The binder covers a mostly helical surface of a DUF86 domain-containing protein from Caulobacter, where hydrophobic side chains lie beside a loop bearing acidic residues. It is a 66-residue minibinder that meets this surface with its first two helices.

Target sequence: MSKTSRDAAARLGDIEKAIQRIRLYPAGLDADGLEASFMAFDAVLMNIQVIGESVSKLPDSLKAVVDPAPPWTQIVAVRNLVSHGYPDVDPDVIWTIVTTRLEDLEVAVDQMSRALATR

Starting binder: MTEEERKERQERMFRRAVAILNEYKARIEAGDDTPHNRSRYELLKALVGWAGGFEIDDEAVDELLQ

A model of the two together, with the target as the first chain:
Amino acid sequence: MSKTSRDAAARLGDIEKAIQRIRLYPAGLDADGLEASFMAFDAVLMNIQVIGESVSKLPDSLKAVVDPAPPWTQIVAVRNLVSHGYPDVDPDVIWTIVTTRLEDLEVAVDQMSRALATR
Amino acid sequence: MTEEERKERQERMFRRAVAILNEYKARIEAGDDTPHNRSRYELLKALVGWAGGFEIDDEAVDELLQ
Repeated sequence: MSKTSRDAAARLGDIEKAIQRIRLYPAGLDADGLEASFMAFDAVLMNIQVIGESVSKLPDSLKAVVDPAPPWTQIVAVRNLVSHGYPDVDPDVIWTIVTTRLEDLEVAVDQMSRALATR
Repeated sequence: MTEEERKERQERMFRRAVAILNEYKARIEAGDDTPHNRSRYELLKALVGWAGGFEIDDEAVDELLQ
């Protein structure tokens, strides 16, 4: 396996782990709901940033095999979420990403993983 | 939640998000065009576009408010 293929596989793995972490946080909230909700929300935002960064490092040729394509430009653009602050981010926008758009991304990751495996 | 309730919630979320984008765009157009405000506008635009499944640019924001 080439260095480029190992790097791409690592980025796909990072995306999968970030998605899994996002999906666990609401289920892990304790009885102190307000404080736990802030922690869960921040953790979700951090993992959304990880997804953006990981996608930015994927080769364009690999992203090109995905159909239907998620909005790659928009996903990459969130990679600086923590650095630029997010005090005005609407939680419903985040939950829409979590509940509807991560599935699209999972399908895309599977397509890219299959393409990588065939070389 | 029914499919109709889910659609209504998504529409309300989308209209709120576009209103916030328009507020940031107006700040920039009024001359408060700092790297900080520009970065926030671009980030919010990206999040709304990802949530909606489409690309949003400055022209699309204006059209959605009509």

The structures and binding outcomes here are all computer predictions, with nothing measured in the lab. Each variant applies edits to the baseline, the best binder so far.

## Variant 1: M13Y+G49H+W50M

The binder's Met13, on helix 1, rests against the target's Asp92, Val93 and Thr96. On helix 2, Gly49 grazes target Gln74, and Trp50 nestles among Ile51, Ile75, Val78, Ile97 and Arg101.

Replacing all three is predicted to impair binding severely, and no reliable bound arrangement emerges. Losing the large ring from a hydrophobic pocket is a plausible cause, though the other edits may contribute.

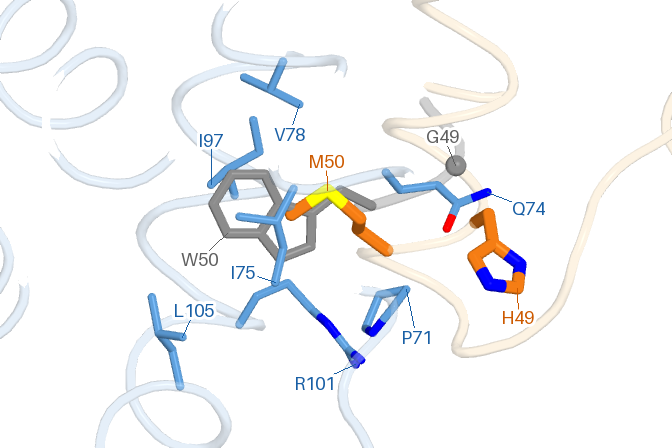
W50M and G49H near target Gln74, Ile75 and Ile97, with old side chains gray, new ones orange and target residues blue. In every panel, a dashed line is a polar contact in that particular model; the description keeps to bonds found in a majority of the models.

## Variant 2: R16V+L44R+A46V

Binder Arg16 forms salt bridges with target Asp90 and Asp92, Leu44 touches Val89, and Ala46 lies against Gln74 and Ala77.

The combination is computed to be unfavorable, leaving the binder's placement uncertain. Each edit is a suspect: one removes a complementary charge, one puts a charge beside a hydrophobic residue, and one adds bulk at a close contact.

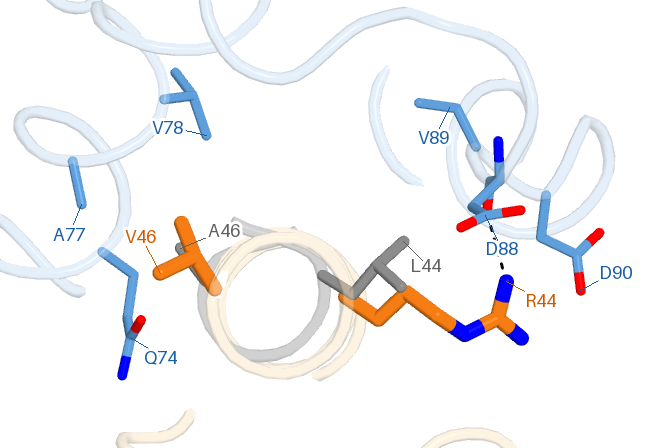
A46V and L44R with target Gln74, Ala77, Val78 and Val89.

## Variant 3: R6L

Arg6, early in the binder's first helix, has no consistent contact with the target. Leucine leaves predicted binding about the same and is not kept. It finds no steady partner either, which probably explains the indifference, although binder Arg40 loses its contact with target Pro87.

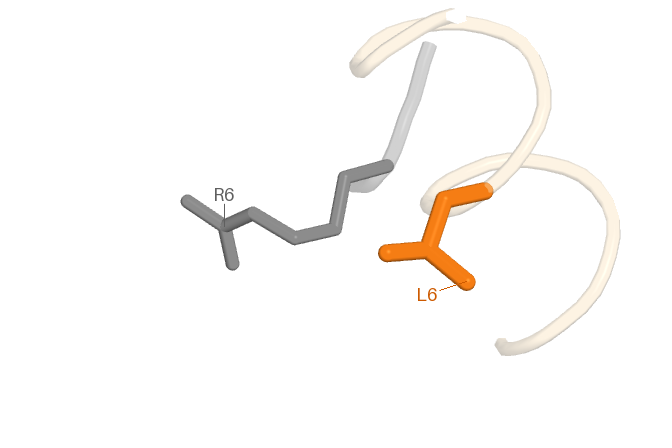
R6L, with no target residue near enough to be drawn.

## Variant 4: W50V+G53T+E55K

Binder Trp50 occupies the pocket around target Ile75, Val78 and Ile97. In the following loop, Gly53 and Glu55 only brush target Arg101 and Gln74, respectively.

A large loss of binding is predicted, with no dependable model of the complex. Valine is probably too small to fill the pocket, but its effect cannot be separated from the loop edits.

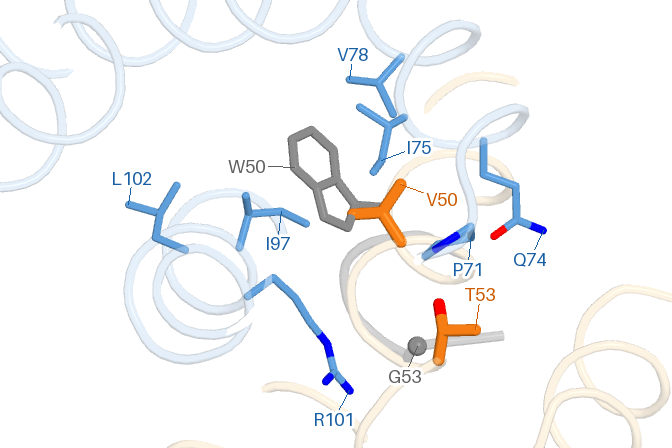
W50V and G53T with target Ile75, Val78, Ile97 and Arg101.

## Variant 5: L43A+G52V

The binder's Leu43 leans on target Val78 and Leu81, while Gly52 just reaches Arg101. Together the edits are computed to be neutral, so the baseline stands.

Ala43 retains Leu81, and both Val52 and Trp50 gain backbone hydrogen bonds to Arg101. These gains may offset lost packing, including contacts elsewhere with target His84 and Ile51.

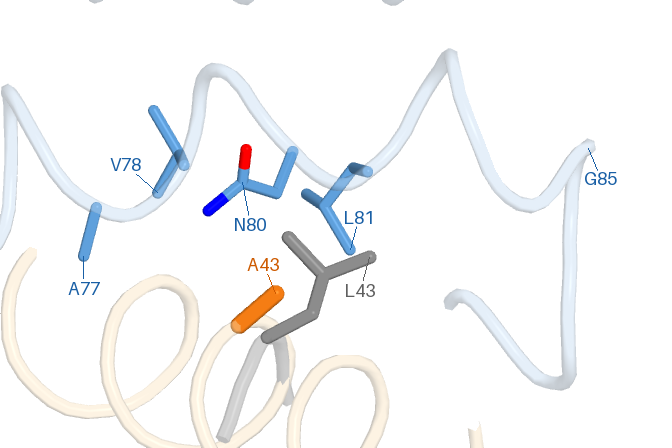
L43A with target Ala77, Val78 and Leu81.

## Variant 6: A46L+F54T

Binder Ala46 sits against target Gln74 and Ala77, and Phe54 makes only glancing contact with Gln74. This pair is computed to be strongly unfavorable.

The binder can no longer be placed with confidence. Variant 2 also enlarged Ala46, hinting that the helices approach too closely here for much more than a methyl group, though neither variant tests that alone.

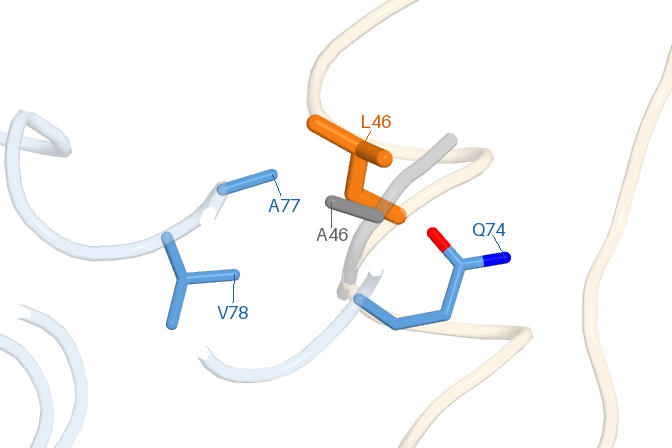
A46L with target Gln74, Ala77 and Val78.

## Variant 7: M13I+S39H+E55N

In the baseline, binder Met13 contacts target Asp92, Val93 and Thr96, Ser39 touches His84, and Glu55 skims Gln74. The three edits are predicted to improve binding and become the new baseline.

Ile13 trades Thr96 for Trp95. His39 lies against Leu81 and His84 and hydrogen bonds to the backbone of Leu81 and Gly85, while Asn55 meets Pro71. Nearby packing shifts too, bringing binder Glu42 onto target Leu81. Histidine's longer polar reach and isoleucine's fit against an aromatic ring could both help, but no edit can be singled out.

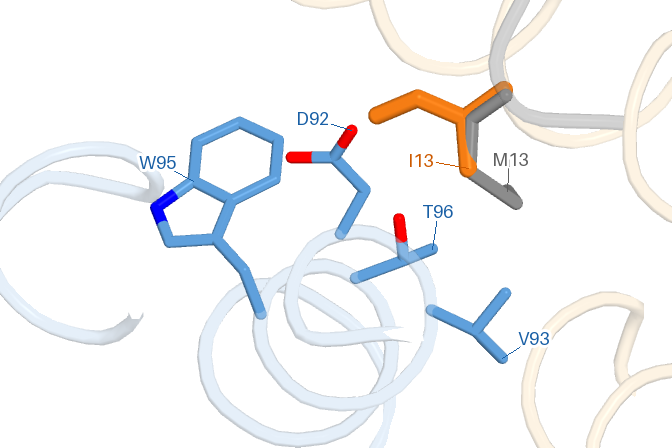
M13I with target Asp92, Val93, Trp95 and Thr96.

## Variant 8: A46L+L47Y

Binder Ala46 now rests on target Ala77 and Val78, and Leu47 also touches Val78. Enlarging both is predicted to impair binding greatly, and no convincing complex forms. Crowding at position 46 again fits the result, although tyrosine may also be too bulky for its site.

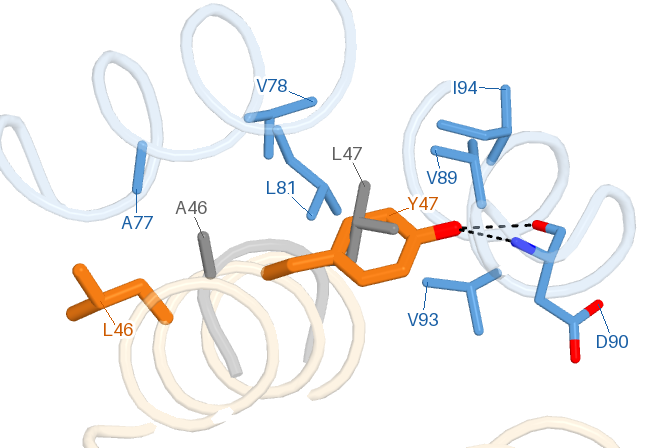
L47Y and A46L with target Ala77, Val78, Val89 and Val93.

## Variant 9: Q10H

The binder's Gln10 hovers at the edge of contact with target Trp95, Thr96, Thr99 and Thr100. Histidine here is computed to be favorable, and it is carried forward.

His10 settles against Trp95, Thr96 and Thr100 and hydrogen bonds to Thr99. Binder Leu43 and Leu47 also pick up target Val89 and Val93, respectively. The gain belongs to this one edit, probably because a flat, rigid ring packs better than flexible glutamine while still offering a polar partner to a threonine.

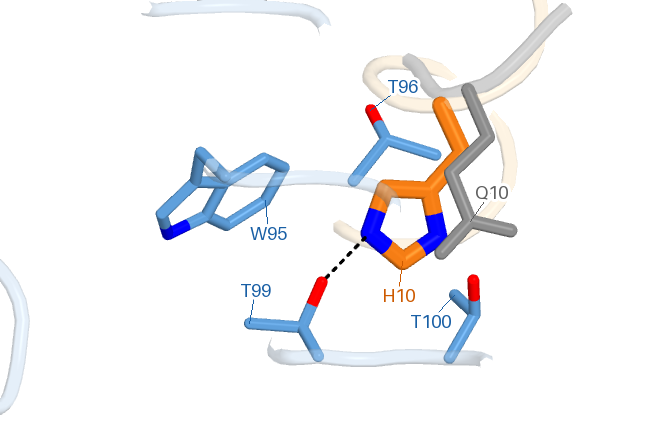
Q10H with target Trp95, Thr96, Thr99 and Thr100.

## Variant 10: E42Q+L43M

Binder Glu42 and Leu43 both contact target Leu81, and Leu43 also reaches Asp88 and Val89. The pair of edits is predicted to impair binding.

Gln42 has no stable contact, and Met43 keeps only Leu81 and Val89. Binder His39 loses its hydrogen bonds to the target backbone, and Ala46 parts from Val78, suggesting that this stretch of helix 2 sits less snugly.

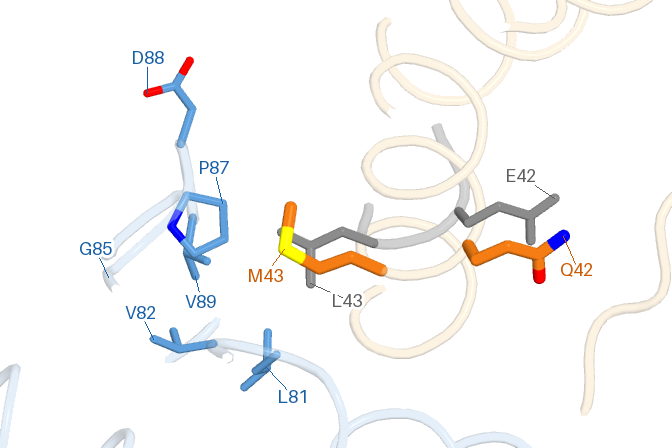
L43M and E42Q with target Leu81, Asp88 and Val89.

## Variant 11: V48I

The binder's Val48 scarcely reaches target Val93. Predicted binding is essentially unchanged with isoleucine, so valine stays. The contact remains marginal, suggesting that the extra carbon has little to pack against, and binder His39 loses its bond to target Gly85.

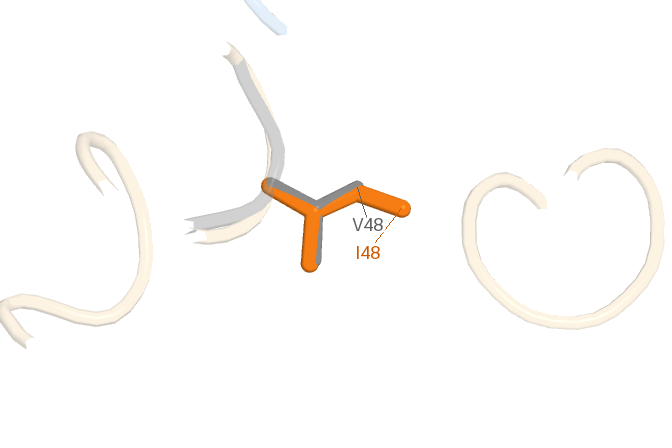
V48I, with no target residue within drawing range.

## Variant 12: L47M

Binder Leu47 lies against target Val78 and Val93. Methionine is computed to make little difference and is not adopted.

Met47 keeps Val93 and exchanges Val78 for Val89, Asp90 and Ile94, while binder His39 again lets go of target Gly85. Either hydrophobic side chain seems to serve, and touching more residues need not mean a better fit.

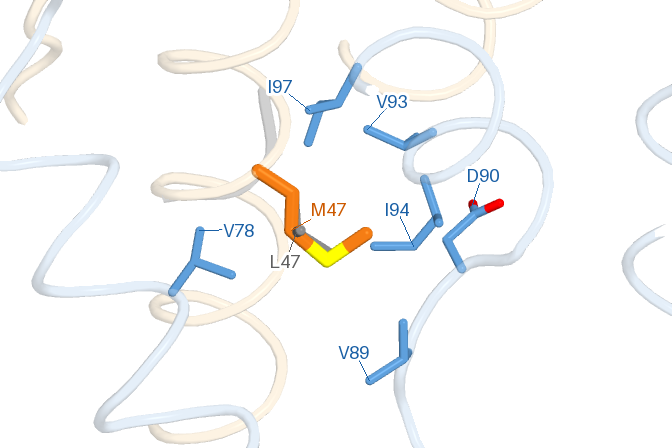
L47M with target Val78, Val89, Val93 and Ile94.

## Variant 13: H10Q+F54E+N55D

Binder His10 engages target Trp95, Thr96, Thr99 and Thr100. In the loop, Phe54 brushes Pro71 and Gln74, and Asn55 rests on Pro71. These edits are computed to be highly unfavorable.

Gln10 merely grazes Thr100, both new acids make only faint contacts, and binder Arg9 and Ile13 come away from target Trp95. Undoing Q10H probably explains part of the loss, and adding negative charge near an already acidic target may compound it.

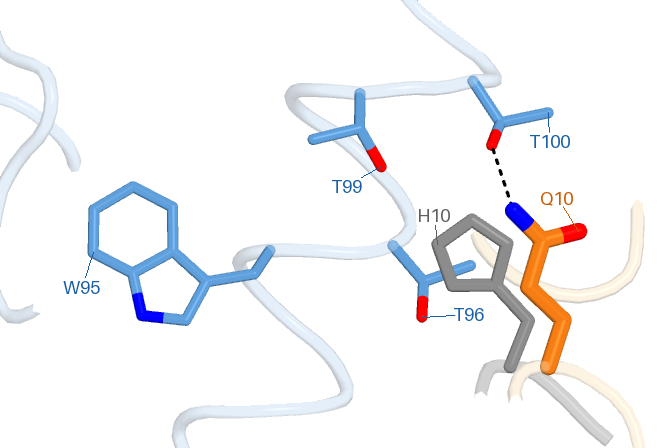
H10Q with target Trp95, Thr96, Thr99 and Thr100.

## Variant 14: I56R

Ile56, in the binder's loop, makes a backbone hydrogen bond to target Gln74. Arginine has no clear effect on predicted binding, and the baseline is retained.

Arg56 finds no lasting partner, and packing on target Pro71, Ile51 and Val93 is reduced. New contacts elsewhere may compensate, including a salt bridge from binder Arg9 to target Asp32.

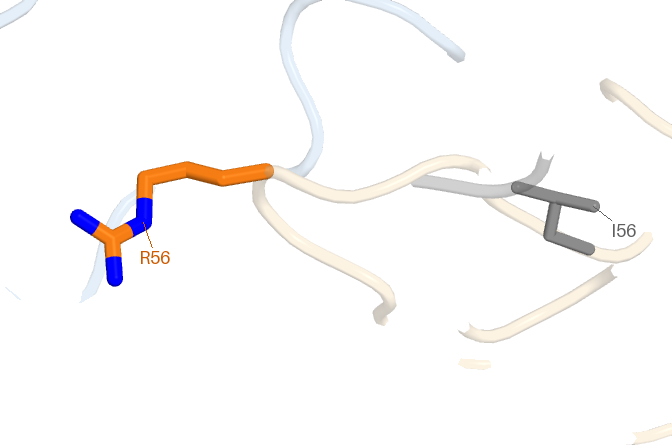
I56R, with the old binder laid onto the new pose and no target residue close enough to be drawn.

## Variant 15: R9K+F54E

Binder Arg9 lies on target Trp95, while Phe54 lightly touches Pro71 and Gln74. The computed effect is neutral, and neither edit is kept.

Lys9 holds Trp95 and adds a salt bridge to target Asp30, binder Asn55 gains contacts with Gln74, and Glu54 stays peripheral. F54E therefore looks unlikely to be the main cause of the loss in variant 13.

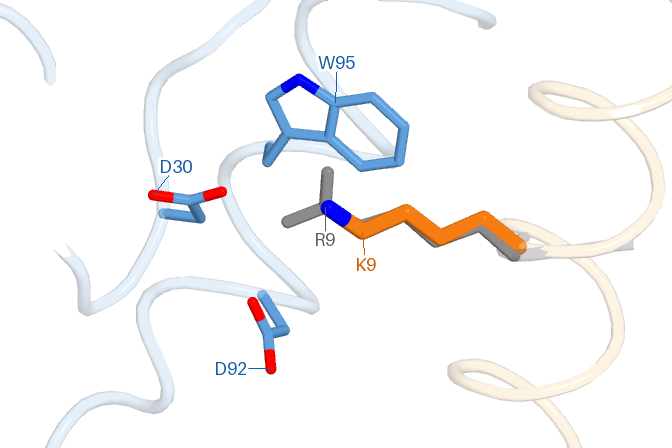
R9K with target Asp30, Asp92 and Trp95.

## Variant 16: F14L+G52M

The binder's Phe14 has no steady target contact, and Gly52 only skims target Arg101. Changing both is predicted to improve binding, giving a new baseline.

Leu14 reaches target Thr96, and Met52 forms a backbone hydrogen bond to Arg101. Binder Arg9 pairs with Asp32 and Asn55 bonds to the backbone of Gln74, while His39 loses Gly85. Valine at 52 made the same kind of bond in neutral variant 5, so that bond alone may not explain the gain.

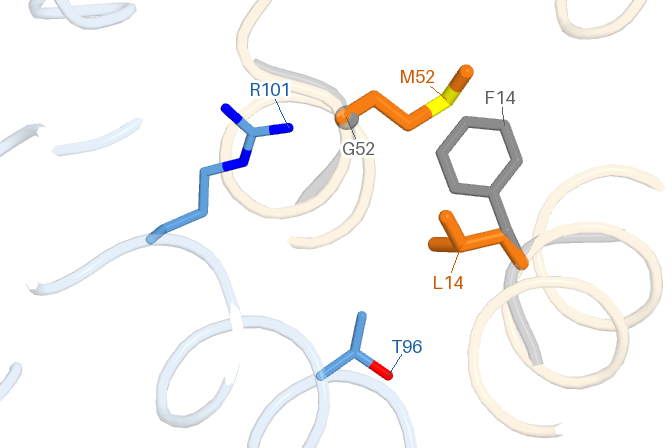
G52M and F14L with target Thr96 and Arg101.

## Variant 17: R6L+R9K+W50Y

Binder Arg6 and Arg9 now both lie on target Trp95, with Arg9 also bridging to Asp32. Trp50 contacts the target's Ile48, Ile51, Ile75, Val78, Ile97 and Arg101. The combination is computed to be favorable and becomes the baseline.

Leu6 and Lys9 keep Trp95, while Tyr50 retains Ile75, Val78 and Ile97. The Asp32 salt bridge disappears, as does one between binder Arg40 and target Asp88, so the contacts do not explain the gain. Compared with methionine and valine, tyrosine may preserve an aromatic shape that suits the pocket, but none was tried alone.

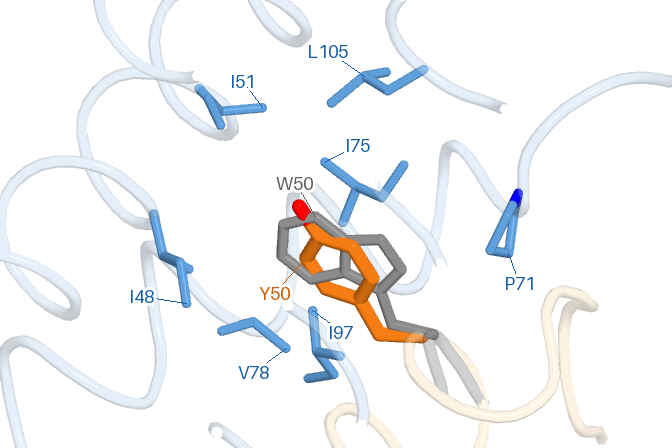
W50Y with target Ile48, Ile51, Ile75, Val78 and Ile97.

## The final design

Variant 17 is the overall best, with a confidently modelled interface and far better predicted binding than the start. It carries R6L+R9K+Q10H+M13I+F14L+S39H+W50Y+G52M+E55N.

Final binder: MTEEELKEKHERILRRAVAILNEYKARIEAGDDTPHNRHRYELLKALVGYAMGFNIDDEAVDELLQ

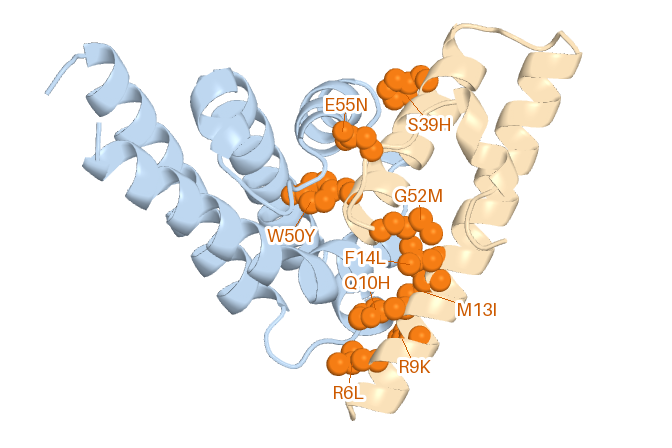
The final complex, with the target pale blue, the binder pale orange and side chains that differ from the start as orange spheres.

## What this target wants

On binder helix 1, the predictions favor packing around target Trp95 and Thr96. Histidine at position 10, hydrogen bonded to Thr99, has the clearest support. Aliphatic residues at 6, 13 and 14 arrive in favorable combinations, and Arg16 supplies a positive charge for target Asp90 and Asp92.

On helix 2, they favor an aromatic ring at 50 for the pocket of target Ile75, Val78 and Ile97, leucine or methionine at 47, and a small alanine at 46. Binder His39, Glu42 and Leu43 gather around target Leu81. Hydrogen bonds involving backbone atoms complete the interface, linking binder His39 to Leu81, Ala51 to Arg101, Asn55 to Thr73 and Gln74, and Ile56 to Gln74.

The warnings come from combined edits and are less certain. The predictions disfavor enlarging binder Ala46, removing the ring at 50 or giving up His10, along with E42Q+L43M and the combination that strips the charge from 16 while placing one at 44.